# Mutating a minibinder against a phage tail protein

The target is a phage tail protein.

Target sequence: MFNLDNTLAKIVSCTNVSEKHGAERKPAITIGMSVVVGGDVLGEFDPALRAMLYRKPQPKPGELPMEHDGLTELRFPFMCNLAWDRKYEGYLLRFHIGATGTEDVLLAECGLKDIRFTTQEGGSVGVHFKITAHPKDEADHGKIATRLQQEIGITLTAPDNYVDPDLFGGDHTDVDDEDRDPFAGSDLAREAQ

Starting binder: DEHMLANLRIPKDPTARDKLRNFVNHFLSFPDLVKGIIVYDLSDDDPKVPYYDYLVVATLRDQ

In silico complex, binder last:
């Protein structure tokens, strides 16, 4: 399934919504994002999709034979976009904020929708999508909203790519996970001396 | 109701018919992915639609 690992994304929109949940209204946001990634990502949506949109460049008479070139030439440069109207649920979205990871925003049980592809010469693809999410507080919401029209690293994890089945339903406290963090260093132990 | 749509606007050009043929033949070579193709032929329209010879909508199968 489609996933992104520490990929630079542009936040294109951030819209507040109010969801009705029984008798209560629950705050939510819809985050529009865009990434440019290698065209092999298209295979995560359908195995035939990349070959439908891209081809191998053919050497012209008098040109040297190229080594193994992937699917890098657009078949249809005049194509505007491709709308992918399938919706997905259960995504995990992390915004990488700061150098240490302690300020990261983690959003569980995200919806992924309004997916569109824009093909690019050279074999890259623009992937544009919307995430429906429920930030835990206004601080997390503010970290996202203040980065509108800016680029930020994200990790987007599909539900089928989980190694740990607790990630969706877990209310894990992560207070004791710092021992192996290569960035944090373990100097936070303040002993009651 | 899921609609997976590729939208193409083939510009007015002496090669526009060849571009259309290449697109249609190529997309139809993927019968498990392509549901259908609709072509709007604007090549004989008056100057009110001067930018495109063809508007093409390919619908993909929901798998």
């Amino acid at each position: 399934m489609f996933n992104l690992d520490n990929t630079l994304a542009k936040i294109v929109s951030c819209t507040n919504v109010s969801e009705k949940h029984g008798a209560e209204r629950k705050p939510a946001i819809t985050i529009g994002m865009s990434v440019v990634v290698g065209g092999d990502v298209l295979g995560e949506f359908d195995p035939a999709l990349r070959a439908m949109l891209y081809r191998k460049p053919q050497p012209k008479p008098g040109e040297l034979p190229m080594e193994h070139d992937g699917l890098t030439e657009l078949r249809f440069p005049f194509m505007c976009n491709l709308a992918w109207d399938r919706k997905y649920e259960g995504y995990l979205l992390r915004f990488h904020i700061g150098a240490t990871g302690t300020e990261d925003v983690l959003l569980a049980e995200c919806g992924l929708k309004d997916i569109r592809f824009t093909t690019q010469e050279g074999g890259s693809v623009g992937v544009h999508f919307k995430i429906t999410a429920h930030p835990k507080d206004e601080a997390d919401h503010g970290k996202i909203a203040t980065r509108l029209q800016q680029e930020i690293g994200i990790t987007l994890t599909a539900p089928d790519n989980y190694v740990d089945p607790d990630l969706f339903g877990g209310d894990h406290t992560d207070v004791d996970d710092e021992d192996r963090d290569p960035f944090a260093g373990s100097d936070l132990a303040r002993e009651a001396q | 109701d899921e609609h997976m749509l590729a939208n193409l606007r083939i510009p007015k050009d002496p090669t526009a018919r060849d571009k259309l043929r290449n697109f249609v033949n190529h997309f139809l070579s993927f019968p498990d992915l392509v549901k259908g193709i609709i072509v709007y032929d604007l090549s004989d329209d008056d100057p009110k639609v001067p930018y495109y010879d063809y508007l093409v909508v390919a619908t993909l199968r929901d798998q």

All structures, and all judgments of whether a mutation strengthens, weakens or preserves binding, are computed rather than measured.

## The first strand

Design 1 makes E2Y and H3K in the starting binder, our initial baseline, where both residues only graze target D85. It is predicted to bind just like the baseline, which stays in place. The binder shifts and its K3 settles against target D85, while its Y2 remains peripheral. Opposite charges meet here without evident benefit.

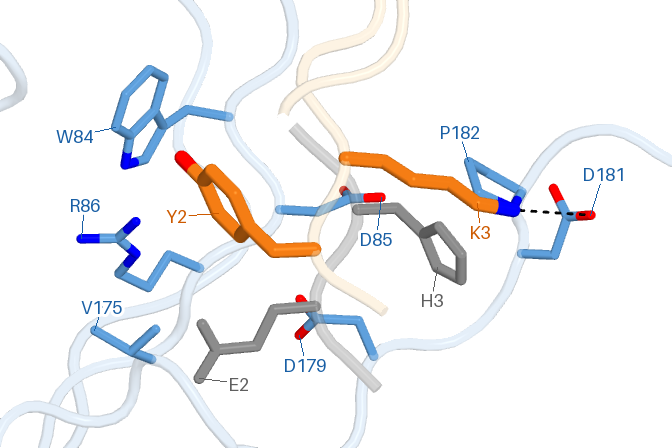
E2Y and H3K near target W84, D85 and R86, with the old binder overlaid on the new pose (old side chains gray, new ones orange, target residues blue). Each close-up shows one of several predicted models, with close polar atoms joined by dashes; the text follows the consensus of the predictions, so the two can differ.

Design 2 combines L8K and L33M. Binder L8 rests on target F78 and M79, and binder L33, in a loop, touches target D46, L49 and M52. This binder is predicted to underperform the baseline. No reliable complex emerges. A charge among nonpolar groups is a plausible cause, although the two mutations are not separated.

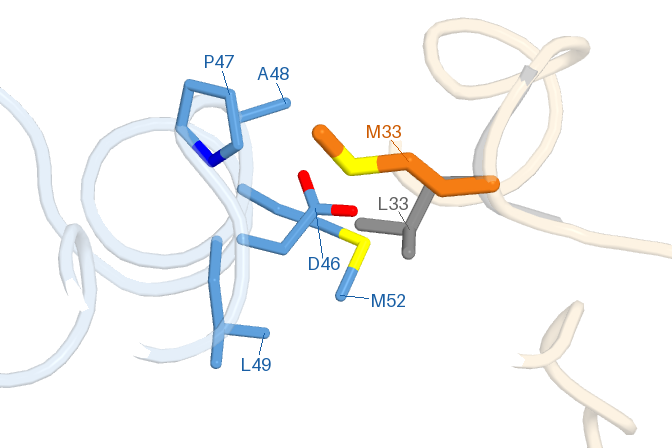
L33M, overlaid on the earlier pose, near target D46, L49 and M52.

Design 3 pairs L8K with Q63E, at a terminal residue that only brushes target R86. The pair is expected to make the binder less potent than the baseline. Its placement is again uncertain. Two losses sharing L8K suggest that lysine is poorly suited to target F78 and M79.

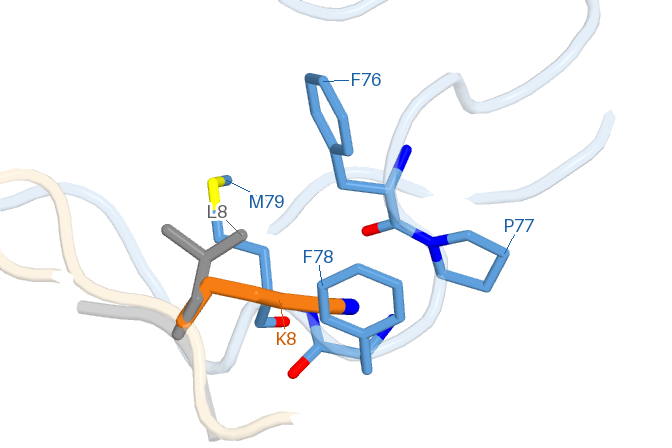
L8K, overlaid on the earlier pose, beside target F78 and M79.

## The helix, its loop and the first strand

Design 4 makes L8M, facing target F78 and M79, and F27L, where the binder's helix presses on target M52 and F76. The complex is predicted to be less tight than the baseline. Its contacts cannot be assigned with confidence. Both replacements are nonpolar, so shape may matter as well as hydrophobicity.

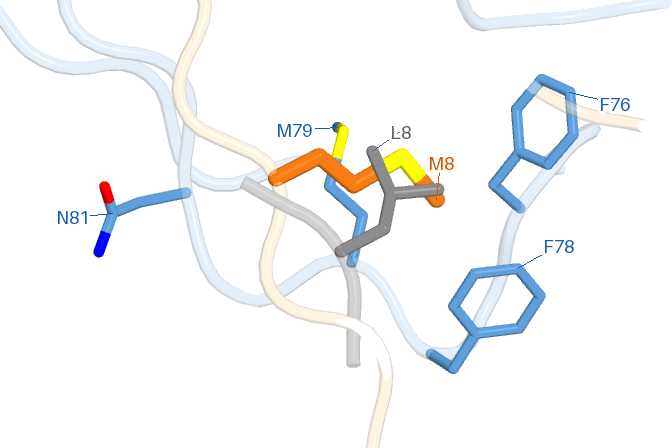
L8M beside target F76, F78 and M79.

Design 5 carries E2D, L5E and H26F. Binder E2 grazes target D85, and binder L5 pairs its backbone with target A83. In the helix, binder H26 lies against target M52, R75 and F76, hydrogen-bonding to R75 and the M52 backbone. The variant is modelled to bind less tightly than the baseline. No dependable pose results; repulsion between binder E5 and target D85 is one possible explanation.

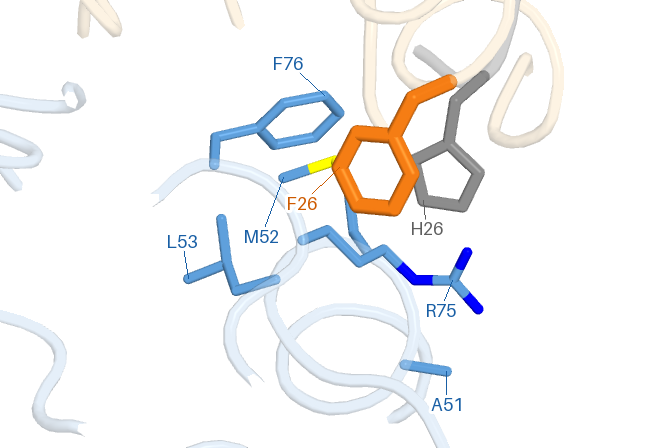
H26F, overlaid on the earlier pose, near target M52, R75 and F76.

Design 6 introduces N7F, F27R and L33A. Binder N7 pairs its backbone with target N81, while binder F27 and L33 both touch target M52. Predicted affinity falls below the baseline. There is no trustworthy structure, but charging one nonpolar position and shortening another probably weakens the packing around that methionine.

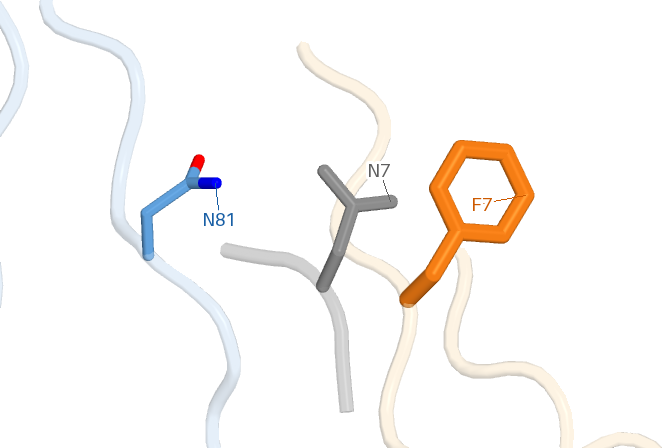
N7F, overlaid on the earlier pose, beside target N81.

Design 7 alters the same two neighbors of target M52 with F27M and L33P. It is predicted to bind more loosely than the baseline. The pose is unresolved. Proline may distort the binder's loop, or methionine may be a poor substitute for a flat ring.

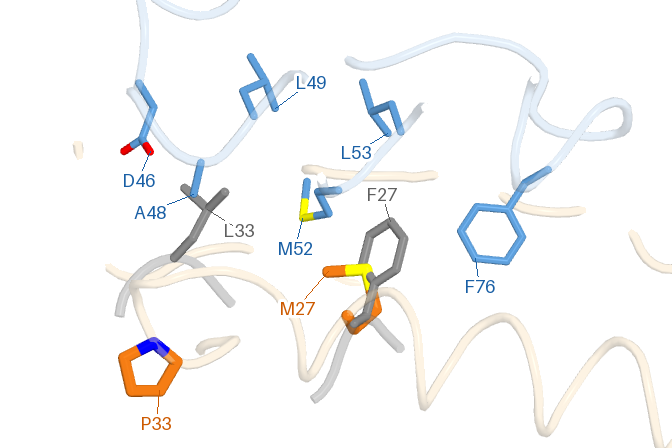
F27M and L33P, overlaid on the earlier pose, near target L49, M52 and F76.

Design 8 makes H26Y, F27D and L33F, replacing residues that all lean on target M52. This binder is expected to underperform the baseline, and it cannot be placed reliably. Aspartate is probably costly to bury here. Every replacement of binder F27 so far accompanies a loss, although none is tested alone.

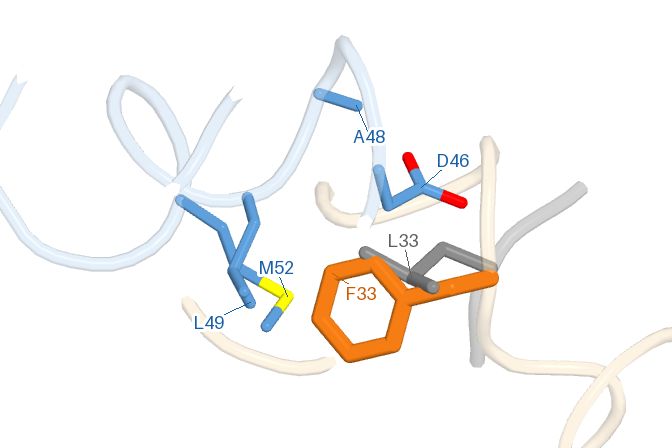
L33F, overlaid on the earlier pose, near target D46, L49 and M52.

## The amino terminus and strand pairing

Design 9 combines D1R and L8F. Binder D1 has no lasting contact, and binder L8 rests on target F78 and M79. The pair is predicted to make the binder far more potent, and this design becomes the baseline.

The pose shifts, and binder F8 reaches target F76 as well as F78 and M79. More of the strand engages: binder E2 forms a salt bridge with target R86, binder H3 pairs its backbone with target D85, and binder M4 meets target L82. The larger ring may help seat the strand, or the charge reversal may ease its approach to target D85, which binder R1 just grazes. Neither mutation can take sole credit.

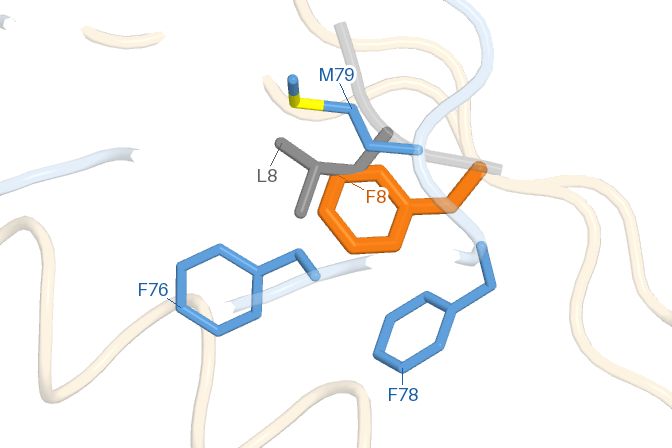
L8F among target F76, F78 and M79, with the old binder overlaid on the new pose.

Design 10 makes E2Y, L5R and F8L. These replace the glutamate bridging to target R86, the leucine lying along target A83, and the ring touching target F76, F78 and M79. The complex is predicted to be far tighter than the baseline and replaces it, carrying D1R, E2Y and L5R forward with leucine restored at position 8.

Binder R5 keeps the backbone pairing and packing with target A83 and adds a salt bridge to target D85. Binder Y2 lies across target D85 and R86, while binder L8 touches only target F78 and M79. Elsewhere, binder N7 gains a hydrogen bond to target N81, and binder F23 and L33 reach target F78 and W84, respectively. Arginine plausibly suits its site because its long stem can pack while its tip reaches the acid, though its contribution is not isolated.

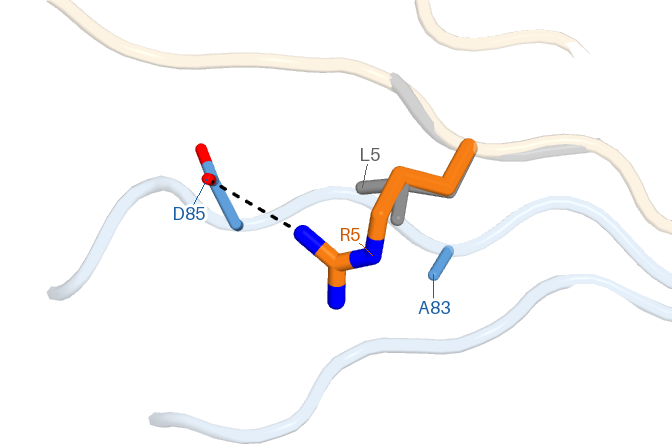
L5R beside target A83 and D85, with the old binder overlaid on the new pose.

## Polar contacts of the strand and helix

Design 11 carries H3T, N7Q and H26F. Binder H3 pairs with target D85, binder N7 with target C80 and N81, and binder H26 hydrogen-bonds to target M52 and R75. The variant is modelled to bind about as tightly as the baseline and is not adopted.

In a shifted pose, binder T3 and Q7 preserve the backbone pairing and also hydrogen-bond to target D85 and N81, respectively. Binder F26 keeps histidine's packing without its hydrogen bonds, while binder Y2 leaves target D85 and binder L33 leaves target W84. A ring at position 26 may suffice in this setting.

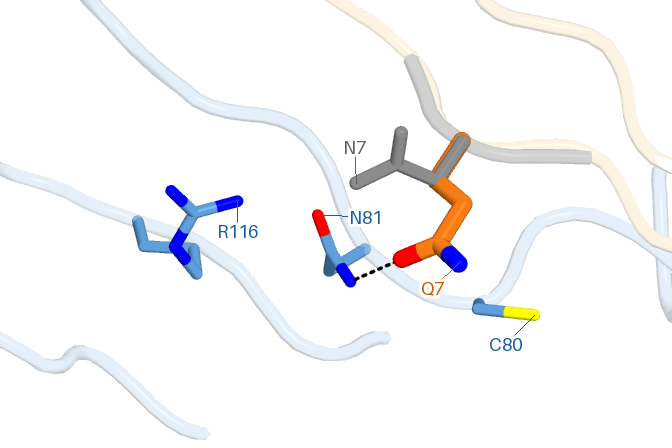
N7Q near target C80, N81 and R116.

Design 12 combines H26F, facing target M52, R75 and F76, with Y2D and R5E, whose original side chains both contact target D85. Predicted affinity drops far below the baseline. No credible pose is found. Since H26F is tolerated in design 11, suspicion falls on the new acids, which remove the salt bridge and probably repel target D85.

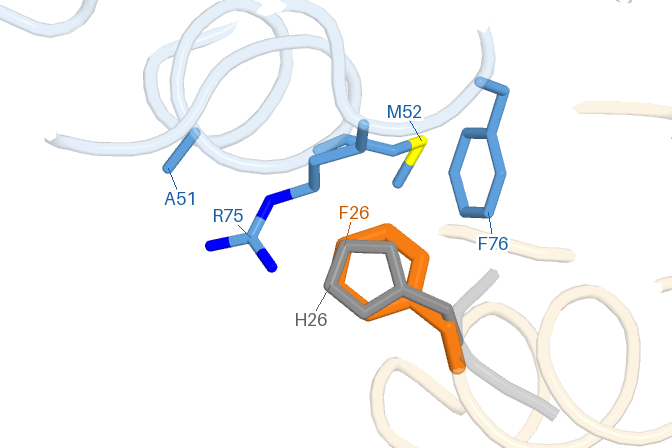
H26F, overlaid on the earlier pose, beside target M52, R75 and F76.

## The rim and the central contacts

Design 13 makes R1K and L60A. Binder R1 has no stable partner, and binder L60, in the third strand, touches target W84. It is predicted to bind just like the baseline, which is retained.

Binder A60 loses that contact, and binder K1 brushes target D177. As the pose shifts, binder Y2 moves from target D85 to W84, binder M4 leaves target L82, and binder D62 forms a salt bridge with target R86. The gains and losses may cancel.

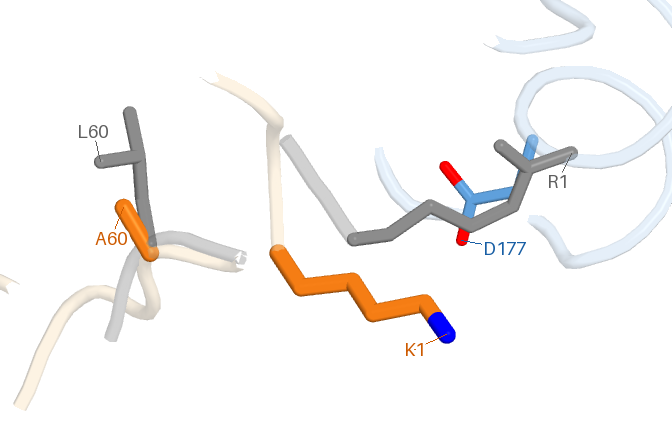
R1K and L60A with target D177, the old binder overlaid on the new pose.

Design 14 introduces A6H, H26M and K35Y. Binder A6 touches target M79, binder H26 bonds to target M52 and R75, and binder K35 makes no persistent contact. This binder is predicted to underperform the baseline by a wide margin.

Binder H6 adds packing on target C80 and L82 and a hydrogen bond to the target N81 backbone, while binder Y35 stays unengaged. Binder M26 retains the packing but has neither ring nor hydrogen bonds, and binder Y2 and H3 each lose a contact with target D85. Methionine may fit poorly, or the bulkier residue at position 6 may strain the strand.

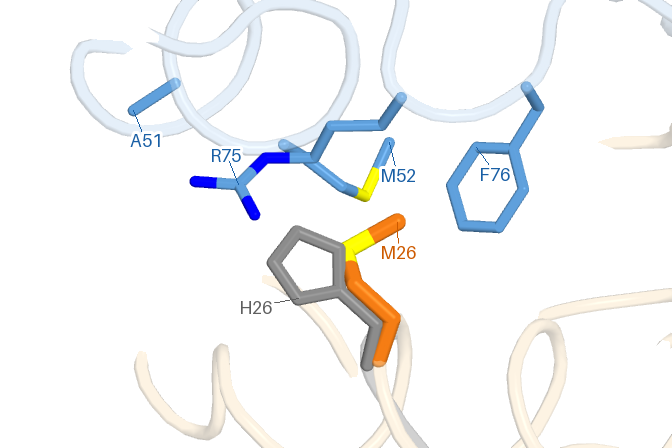
H26M near target M52, R75 and F76.

Design 15 makes A6T, L28Q and R61P. Binder A6 meets target M79, binder L28 has no regular partner, and the backbone of binder R61 bonds to target R86. The mutations are expected to leave potency about equal, so the baseline stands.

Binder T6 adds contact with target L82 and hydrogen bonds to the target backbone at C80 and N81. Binder P61 keeps its backbone bond, and binder Q28 stays free. However, binder N7 loses its bonds to target N81, so the strand seems to trade one set of interactions for another.

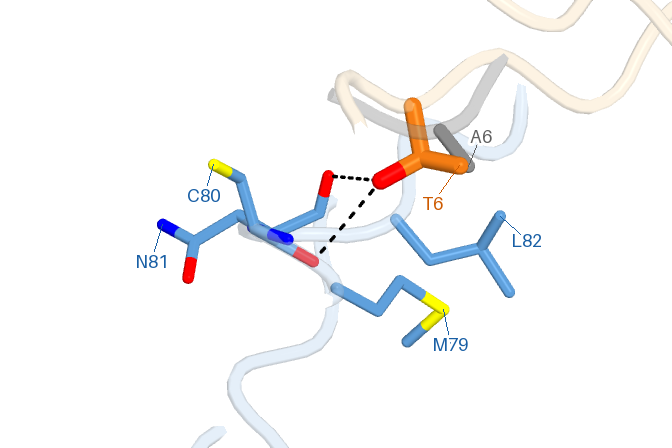
A6T beside target M79, C80, N81 and L82.

Design 16 combines L8F, facing target F78 and M79, with R61N and Q63D, whose original residues both contact target R86. The complex is predicted to be far less tight than the baseline.

This time binder F8 does not reach target F76. Binder N61 and D63 both disengage, and the first strand loses some contacts with target D85 and N81. Release of the tail may explain the loss, or phenylalanine may suit this background poorly. Its presence in both a large gain and a large loss warns against judging it out of context.

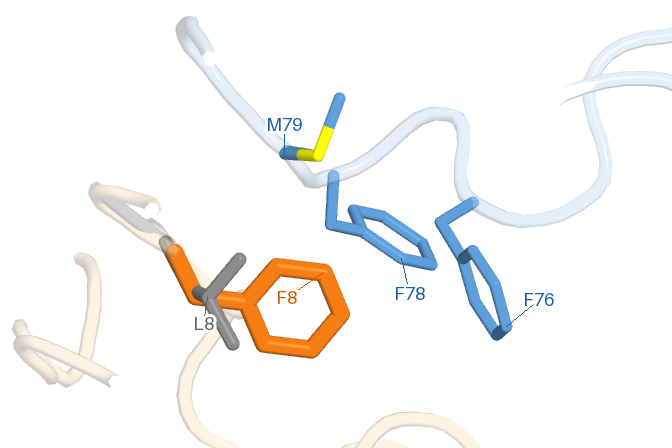
L8F near target F76, F78 and M79, with the old binder overlaid on the new pose.

Design 17 makes R1A and R9Q. Binder R1 is unengaged, while binder R9 pairs its backbone with target F78 and rests on target C80. The variant is modelled to bind about as tightly as the baseline, which remains. Binder A1 is also free, and binder Q9 keeps both interactions, suggesting that neither positive charge is needed here.

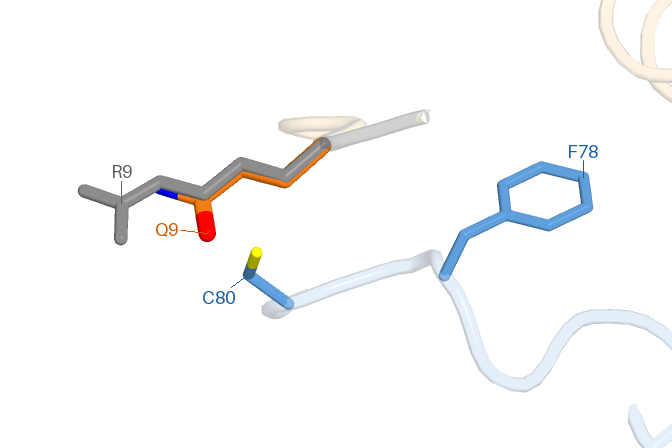
R9Q beside target F78 and C80.

Design 18 carries R1H, H26Q and I37W. Of the original binder residues, only H26 steadily touches the target, at M52, R75 and F76. Predicted affinity is lower than the baseline's.

Binder H1 and W37 make no lasting contact. Binder Q26 keeps the bond to the target M52 backbone but loses target R75 entirely. Binder F27 also leaves target L53, and binder H3 loses a bond to target D85. As with methionine, a flexible chain may fill this site less well than a ring, though the other mutations could act indirectly.

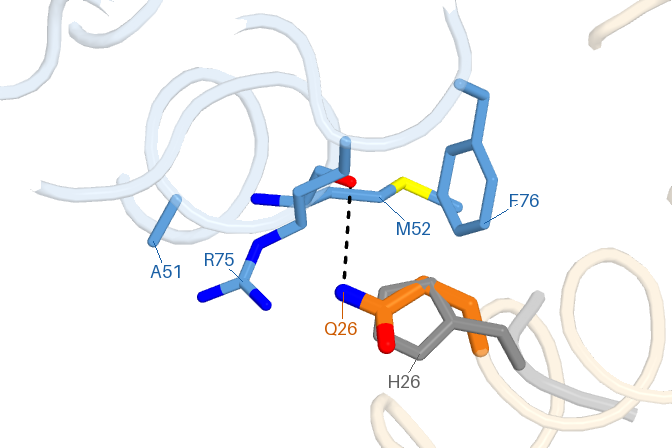
H26Q near target M52, R75 and F76.

## The whole interface

The best binder overall is design 10, which differs from the start by D1R, E2Y and L5R. It is predicted to bind far more tightly than the start, through a confidently modelled interface.

Final sequence: RYHMRANLRIPKDPTARDKLRNFVNHFLSFPDLVKGIIVYDLSDDDPKVPYYDYLVVATLRDQ

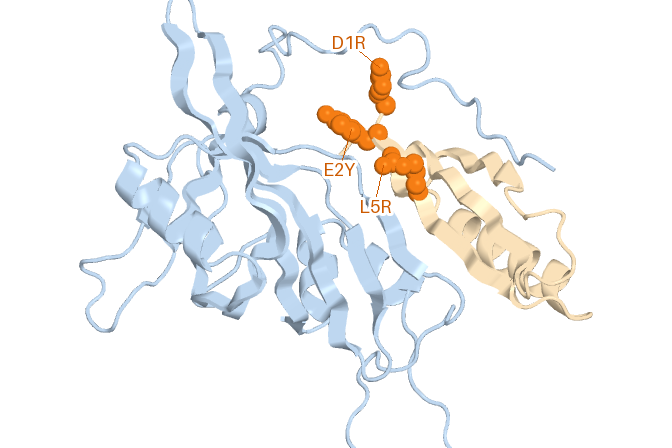
The final complex, with the target pale blue, the binder pale orange and side chains that differ from the start as orange spheres.

The predictions favor a binder strand whose backbone, at positions 3, 5, 7 and 9, pairs along target F78 to D85. Polar substitutions at binder positions 3, 7 and 9 are tolerated where that pairing survives. Near target D85, they favor tyrosine at binder position 2 together with arginine at position 5, and disfavor a pair of acids there.

Target M52, F76, F78 and M79 appear to want nonpolar partners, supplied by binder L8, I10, F23, F27 and F30. At binder position 8, leucine is the safer choice, phenylalanine has mixed results, and lysine is best avoided. At binder position 26, designs with histidine or phenylalanine can hold their predicted affinity, whereas those with methionine or glutamine lose it.

The predictions also favor keeping binder F27 and L33, along with the contacts from binder R61 and Q63 to target R86, while binder positions 1 and 60 appear more forgiving. Because every design changes several residues together, each of these preferences remains an inference.